Designing a minibinder for UspA3

The starting design is a 77-residue minibinder that sits against the universal stress protein UspA3 from Methanobrevibacter, pairing its second strand with a strand of the target. The structures here are computed, so every effect on binding is a prediction, not a measurement.

Target sequence: MYKKILLPTDGSEFAEQEICKVKNVLDPEGEVVIVSVAMKIRPAQFQSKENVAEINKSLISESEAYAEHMKVQLEKMGVNSKIRVVCGRPAEKIEQVASEEGVDLIIISSSGKTGLHKFIIGSVAEKVLSIAKRDVLLVHE

Starting binder sequence: MKLKLIFEVNSIEEAEEEARKRGYEDLLERAKKAGGILAQQVEIDDDDSKSRRKAVVIIGVKNGEVTYIAFFEVEED

Backbone model:
């Protein structure tokens, strides 16, 4: 059983399978850290800073909404959770939050467009596997 | 970064022997309890350099039984 699980969310439809896995592996007194990573954009040479700031604010708000939706789903299952919304590259920020929060497991979806030997996994998942310093549980759709 | 297959084993007996040889029995047991596909960074021996190199092991479990173990090296770019 794991004591603290990191659960990244990007609004994908695989949340049900991830939540089922959480129930199977989480210690009864454990908690989930929900992480949503916003990839902010930089102003192009001809874009106004105000327009880019508004777009980035909307991207952050979307990340907050994804995380809150996951939290509601976990609450329905009786799972204790907290939210982290961060900005940056997904895989690096996932590992950074995992370290900061002291998690012992990361659960990620194995869906994507690329294969890894016998697996179809996304580029974010593959990168998390290559840098993570704790257990990673892959969930198939 | 990308993961490149080094080798794999495909039987319960080989998987348990490999875990014992490399010292990751605890990871194997966690994978059996979790079910599905569990991964972790490990160190494996480099036969030529007297050192260990970093790898990613992926363990597949079905119905409480290990069905495969695969080892990958991490390649930059």
């Amino acid at each position: 059983m794991y004591k603290k699980i990191l659960l990244p969310t990007d609004g994908s439809e695989f949340a049900e399978q991830e939540i089922c896995k959480v129930k199977n592996v989480l210690d009864p007194e454990g908690e989930v850290v929900i992480v949503s990573v916003a990839m902010k954009i930089r102003p192009a040479q001809f874009q106004s800073k105000e327009n880019v700031a508004e777009i980035n604010k909307s991207l952050i708000s979307e990340s907050e909404a994804y995380a809150e939706h996951m939290k509601v789903q976990l609450e329905k299952m009786g799972v204790n959770s907290k939210i982290r919304v961060v900005c940056g590259r997904p895989a690096e920020k996932i590992e950074q939050v995992a370290s900061e929060e002291g998690v012992d497991l990361i659960i990620i979806s194995s869906s994507g467009k690329t294969g890894l030997h016998k697996f179809i996994i996304g580029s974010v998942a593959e990168k998390v596997l290559s840098i993570a310093k704790r257990d990673v549980l892959l969930v198939h759709e | 970064m990308k993961l490149k297959l080094i080798f794999e084993v495909n039987s319960i007996e080989e998987a348990e022997e490999e875990a014992r040889k490399r010292g990751y029995e605890d990871l194997l047991e966690r994978a059996k309890k979790a079910g599905g596909i569990l991964a972790q960074q490990v160190e494996i021996d480099d036969d030529d350099s007297k050192s260990r190199r970093k790898a990613v092991v992926i363990i597949g479990v079905k119905n409480g039984e290990v069905t495969y173990i695969a080892f990958f090296e991490v390649e930059e770019d």

Binder I37 and A39 form backbone hydrogen bonds with target L138 and V136. Binder L3, I58, Y68 and F72 cover a largely hydrophobic patch that includes target L116, F119 and L129. Salt bridges join binder E8 to target K118 and binder R30 to target D135. All mutations below are in the binder.

1. What happens with I to K at position 37, Q to H at 40 and V to I at 74? The variant is predicted to improve binding and becomes the running best. K37 keeps the backbone bond to target L138 and trades packing on H140 for F119, plausibly using the greasy stem of lysine. H40 stays against target R134 and hydrogen bonds to both the side chain and backbone of D135, while I74 still touches S130. No single mutation can be credited.

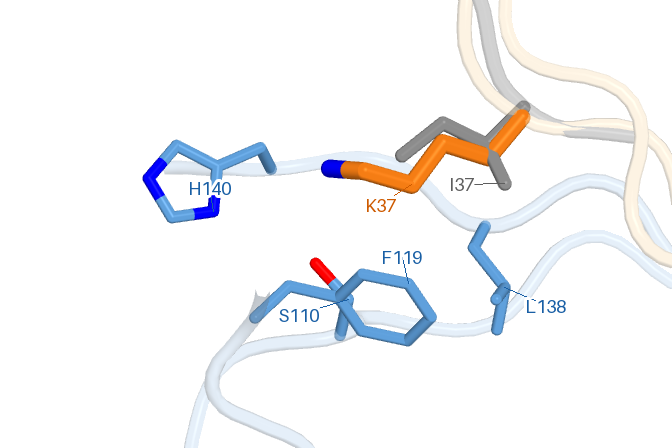
I to K at position 37 near target F119, L138 and H140, with the old side chain gray, the new one orange and target residues blue. The close-ups each come from a single predicted structure, whose polar contacts are dashed; a bond that most other predictions lack is treated as absent in the text.

2. What does A to V at position 34, in the second helix, do? Predicted binding is about the same, and the running best stays. Alanine only grazes the target, whereas valine rests on target Y2, V25 and L137 and makes a backbone hydrogen bond to target K21. There seems to be room for a larger side chain, but little reward.

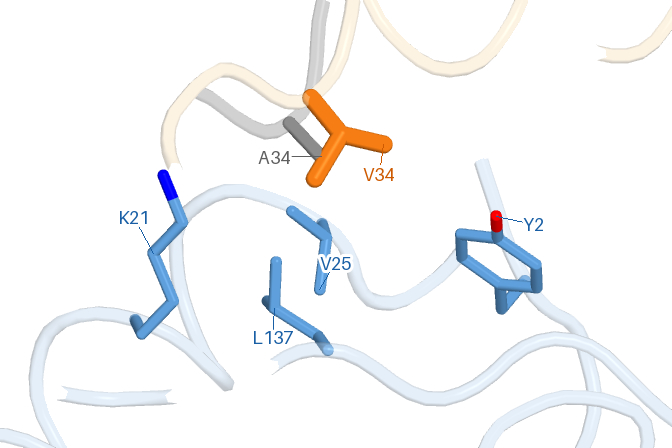
A to V at position 34 beside target Y2, K21, V25 and L137.

3. How about R to N at position 30, A to Y at 34 and A to K at 39? The result is a large predicted loss, with no reliable placement of the binder. Asparagine cannot replace arginine's salt bridge to target D135, tyrosine may be too bulky, and lysine puts a charge where the strand pairs with target V136. Any of these could contribute.

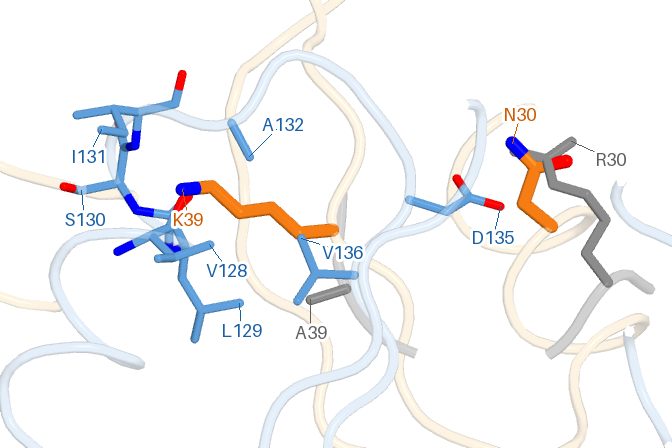
A to K at position 39 and R to N at 30, overlaid on the earlier pose near target L129, D135 and V136.

4. What follows from E to N at position 8, L to H at 38 and Y to K at 68? Together they are predicted to weaken binding severely, and how the variant sits is uncertain. In the running best, E8 bonds to target H117 and K118, L38 lies against D135 and L137, and Y68 touches F119. Removing a negative charge while making two packing residues more polar may cost too much at once.

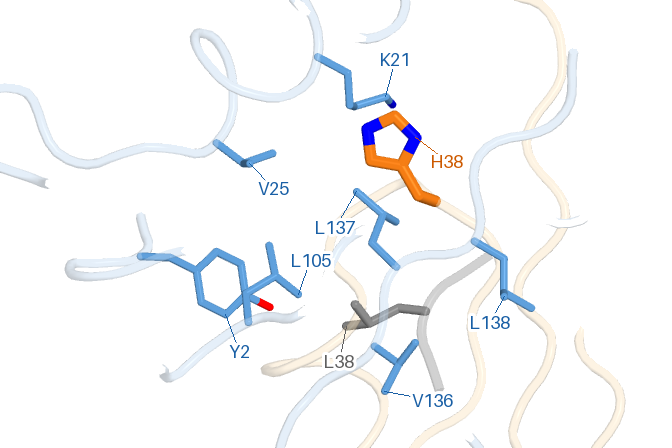
L to H at position 38, overlaid on the earlier pose near target L105, V136 and L137.

5. How does R to M at position 30 fare? It is predicted to impair binding. Methionine keeps contact with target Y2 and adds target M1 and V25, but gives up the salt bridge to D135. Binder L38 and H40 also lose some of their hold on D135. The added hydrophobic contact apparently cannot replace the charge pair.

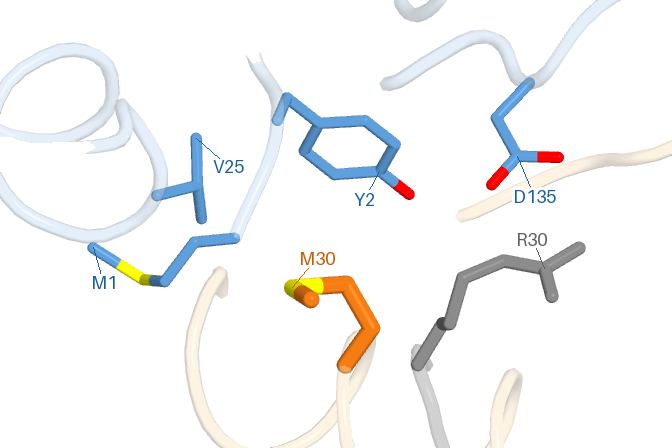
R to M at position 30 among target M1, Y2, V25 and D135.

6. What comes of K to Q at position 37, A to I at 39 and Q to V at 41? They are predicted to diminish binding sharply. Q37 exchanges packing on target F119 and L138 for contact with H140, I39 presses against L129, V136 and L138, and V41 loses the hydrogen bond to the S130 backbone. The binder shifts, and its L3 leaves target L116 and E126. Extra bulk in the paired strand may be displacing it, though that is not tested alone.

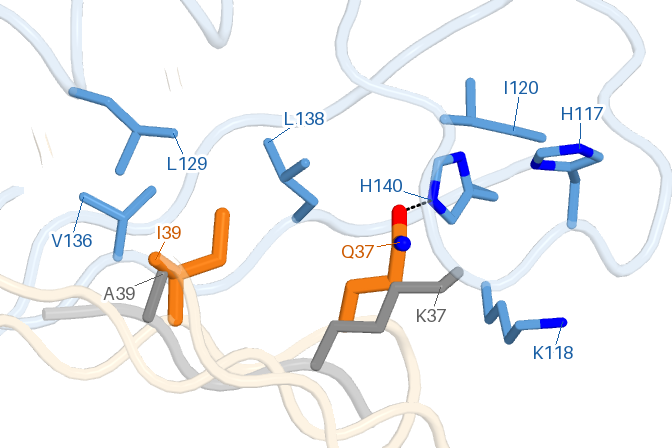
K to Q at position 37 and A to I at 39 near target L129, V136, L138 and H140.

7. What is the effect of K to R at position 37? Predicted binding hardly moves, so lysine stays. Arginine preserves the packing on target F119 and L138 and the backbone bond, and adds a hydrogen bond to S110. Either long, positive side chain seems to serve.

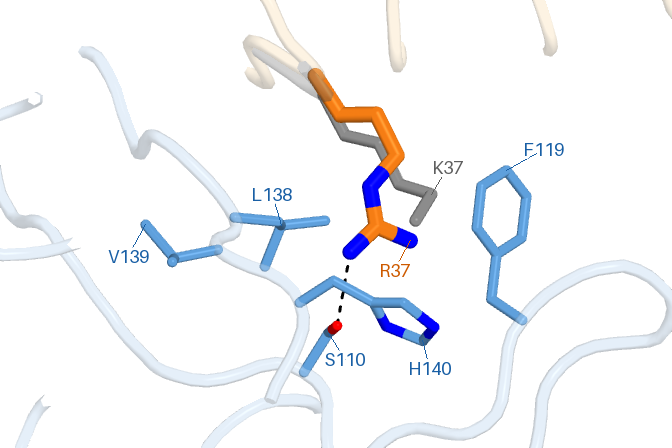
K to R at position 37 beside target S110, F119 and L138.

8. What about G to M at position 35, K to M at 37 and H to E at 40? This brings a steep predicted loss and no dependable bound structure. Loop residue G35 lies close to target K21 and L137, where methionine might crowd the interface or strain the turn. Position 37 loses its charge, and glutamate at 40 could repel target D135, which histidine bonds to. Their separate effects are unknown.

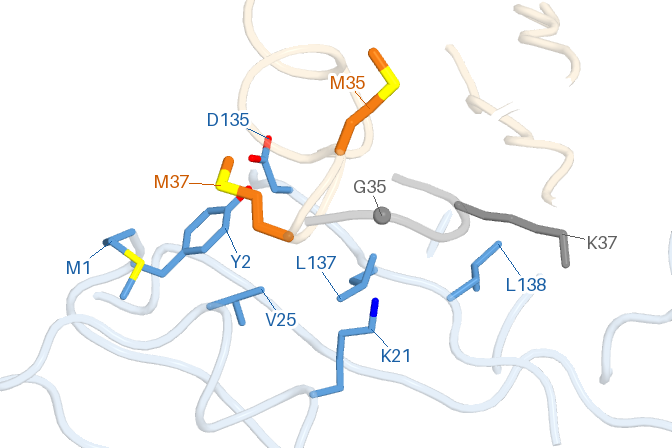
K to M at position 37 and G to M at 35, overlaid on the earlier pose near target K21, L137 and L138.

9. How do E to K at position 8, R to K at 30 and L to T at 38 turn out? The variant is predicted to impair binding heavily. K8 touches target F119 but loses the bonds to H117 and K118, as fits a charge reversal beside a lysine. K30 keeps the D135 salt bridge without the Y2 contact, and the smaller T38 scarcely reaches target L137. Keeping that salt bridge is evidently not enough.

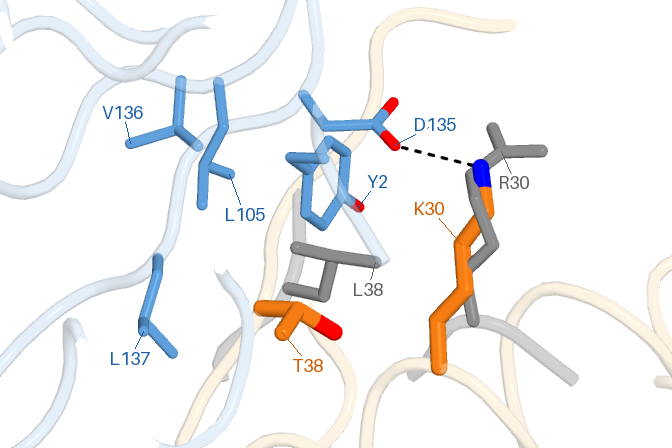
L to T at position 38 and R to K at 30 near target Y2, D135 and L137.

10. What results from G to M at position 35, K to L at 54 and V to A at 56? A major predicted loss follows, with the binder's position unresolved. Leucine removes a positive charge near target K133, which might ordinarily help. However, alanine shortens a side chain that rests on target L129, and methionine again replaces the loop glycine, so either could outweigh any relief.

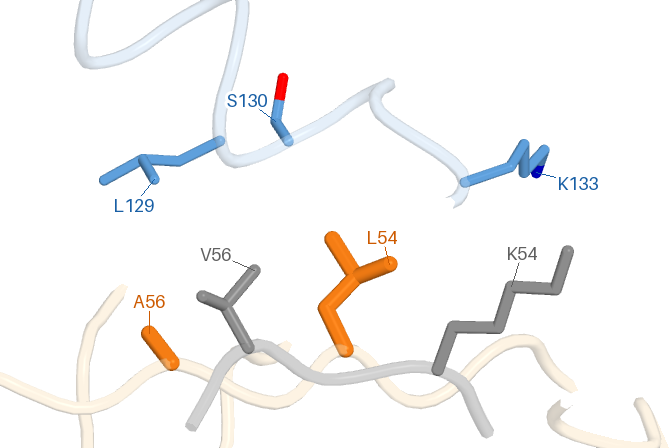
K to L at position 54 and V to A at 56, overlaid on the earlier pose near target L129, S130 and K133.

11. What does L to V at position 27 do? It is predicted to weaken binding. Leucine only brushes target D135, and valine makes no lasting contact. Elsewhere, binder L3 loses target E126 and binder L38 loses D135, although A34 and A39 gain packing. The effect may be indirect, since branched valine suits this helix less well than leucine.

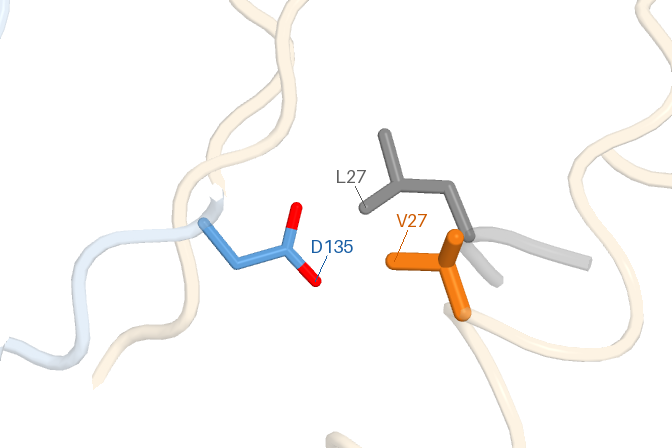
L to V at position 27 near target D135.

12. What happens with L to F at position 3, G to A at 35 and Y to K at 68? They are predicted to diminish binding greatly, leaving no trustworthy pose. L3 fits among target L116, E126, L129 and S130, where a rigid ring may not. The variant also gives up the flexible glycine and the aromatic contact with target F119, so the cause is unclear.

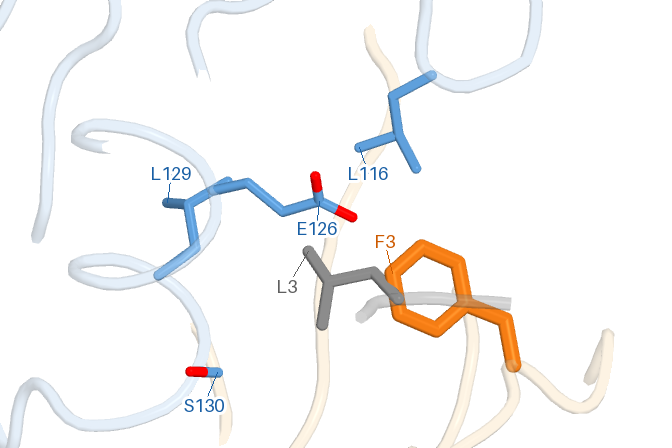
L to F at position 3, overlaid on the earlier pose among target L116, E126, L129 and S130.

13. How does K to R at position 21, in the binder's first helix, fare? It gives a predicted gain and is carried forward as the running best. Neither side chain makes sustained contact with the target, so the contacts do not explain the result.

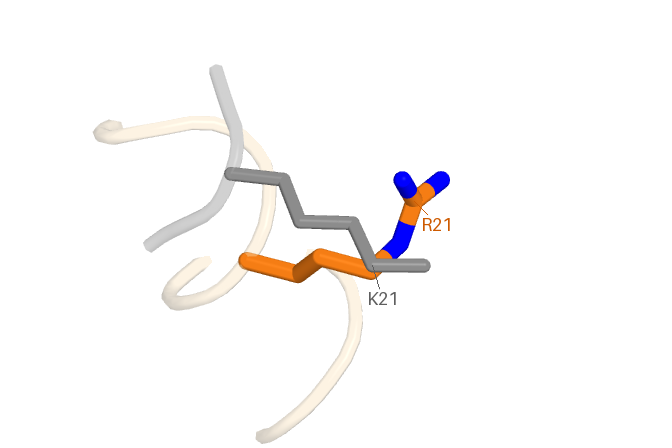
K to R at binder position 21, with no target residue close enough to draw.

14. What comes of A to V at position 34, K to E at 62 and Y to T at 68? Predicted binding is essentially unchanged, and none is kept. V34 exchanges target L137 for Y2 and V25, position 62 stays clear of the target, and T68 gives up F119. Binder I58 picks up target L116 while binder N10 loses its bond to K118. These changes may be minor or may offset one another.

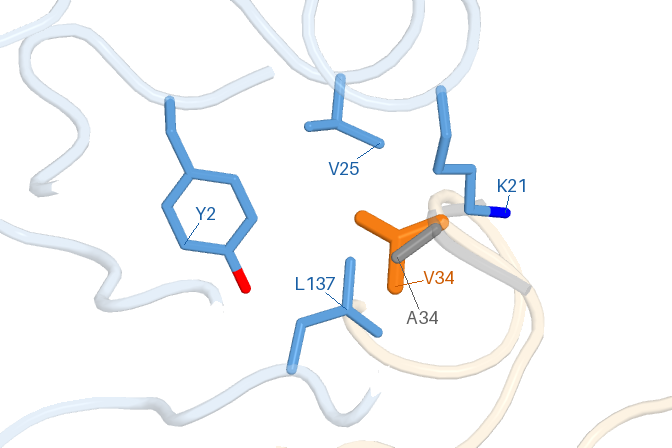
A to V at position 34 near target Y2, K21, V25 and L137.

15. How about K to I at position 37, Q to L at 41 and I to V at 74? The combination gives a predicted loss. I37 still packs on target F119 and L138 but cannot make the hydrogen bond that lysine now forms with H140. L41 replaces hydrogen bonds to target S130 and K133 with packing on S130 and I131, while V74 keeps touching S130. The lost polar bonds are a plausible cause, but no mutation is isolated.

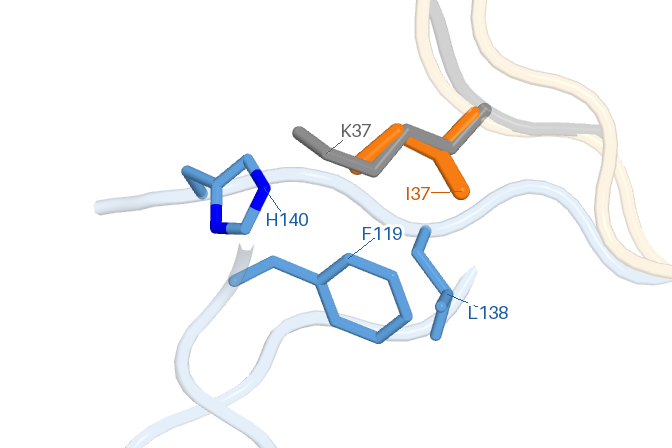
K to I at position 37 beside target F119, L138 and H140.

16. What does R to S at position 30 do? It is predicted to weaken binding. Short, neutral serine hardly reaches target Y2 and forms no salt bridge, and binder L38 again loses contact with target D135. Together with the methionine result, this suggests that arginine's charge matters.

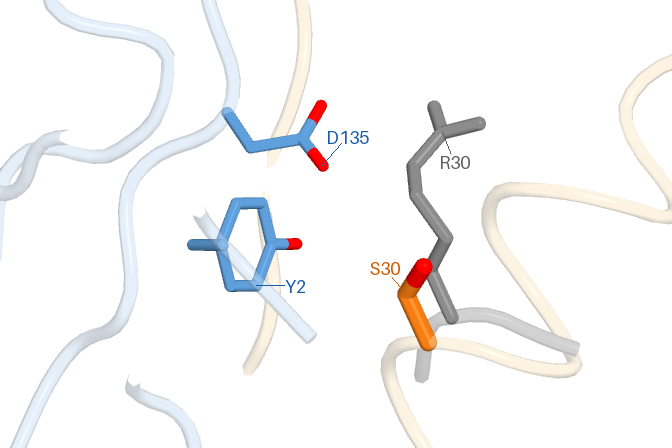
R to S at position 30 near target Y2 and D135.

17. What is the effect of Y to T at position 68 alone? Predicted binding stays about level, and the running best is retained. Tyrosine lies against target F119, whereas threonine has no persistent target contact. The ring appears dispensable, perhaps because binder K37 and I58 also cover F119.

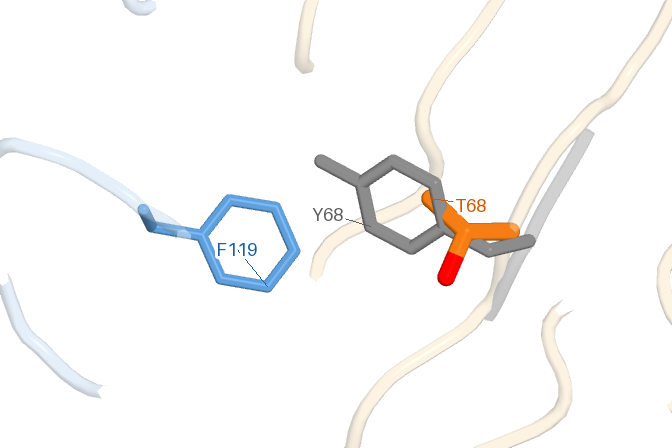
Y to T at position 68 near target F119.

The overall best is variant 13, which carries R21, K37, H40 and I74. It has a confidently modeled interface and is predicted to bind better than the starting design.

Final binder sequence: MKLKLIFEVNSIEEAEEEARRRGYEDLLERAKKAGGKLAHQVEIDDDDSKSRRKAVVIIGVKNGEVTYIAFFEIEED

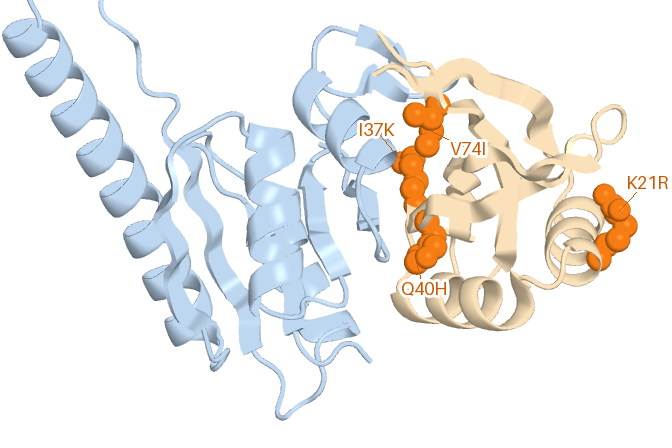
The final complex, with the target pale blue, the binder pale orange and side chains that differ from the start as orange spheres.

The predictions favor a binder that pairs positions 37 and 39 with the backbone of target L138 and V136. Along that strand, they favor lysine or arginine at 37, a small side chain at 39 and hydrogen-bonding residues at 40 and 41, facing target D135 and S130. Hydrophobic L3, L38 and V56 and acidic E8 complete the interface, though they, like positions 39 to 41, are changed only in combinations.

The clearest support is for arginine at 30, opposite target D135. Away from the main contacts, the predictions prefer leucine at 27 and arginine at 21, while tolerating valine at 34 and threonine at 68. They argue against a neutral residue at 30 and, less certainly, against replacing G35, enlarging positions 3 or 39, or placing like charges beside target K118 or D135.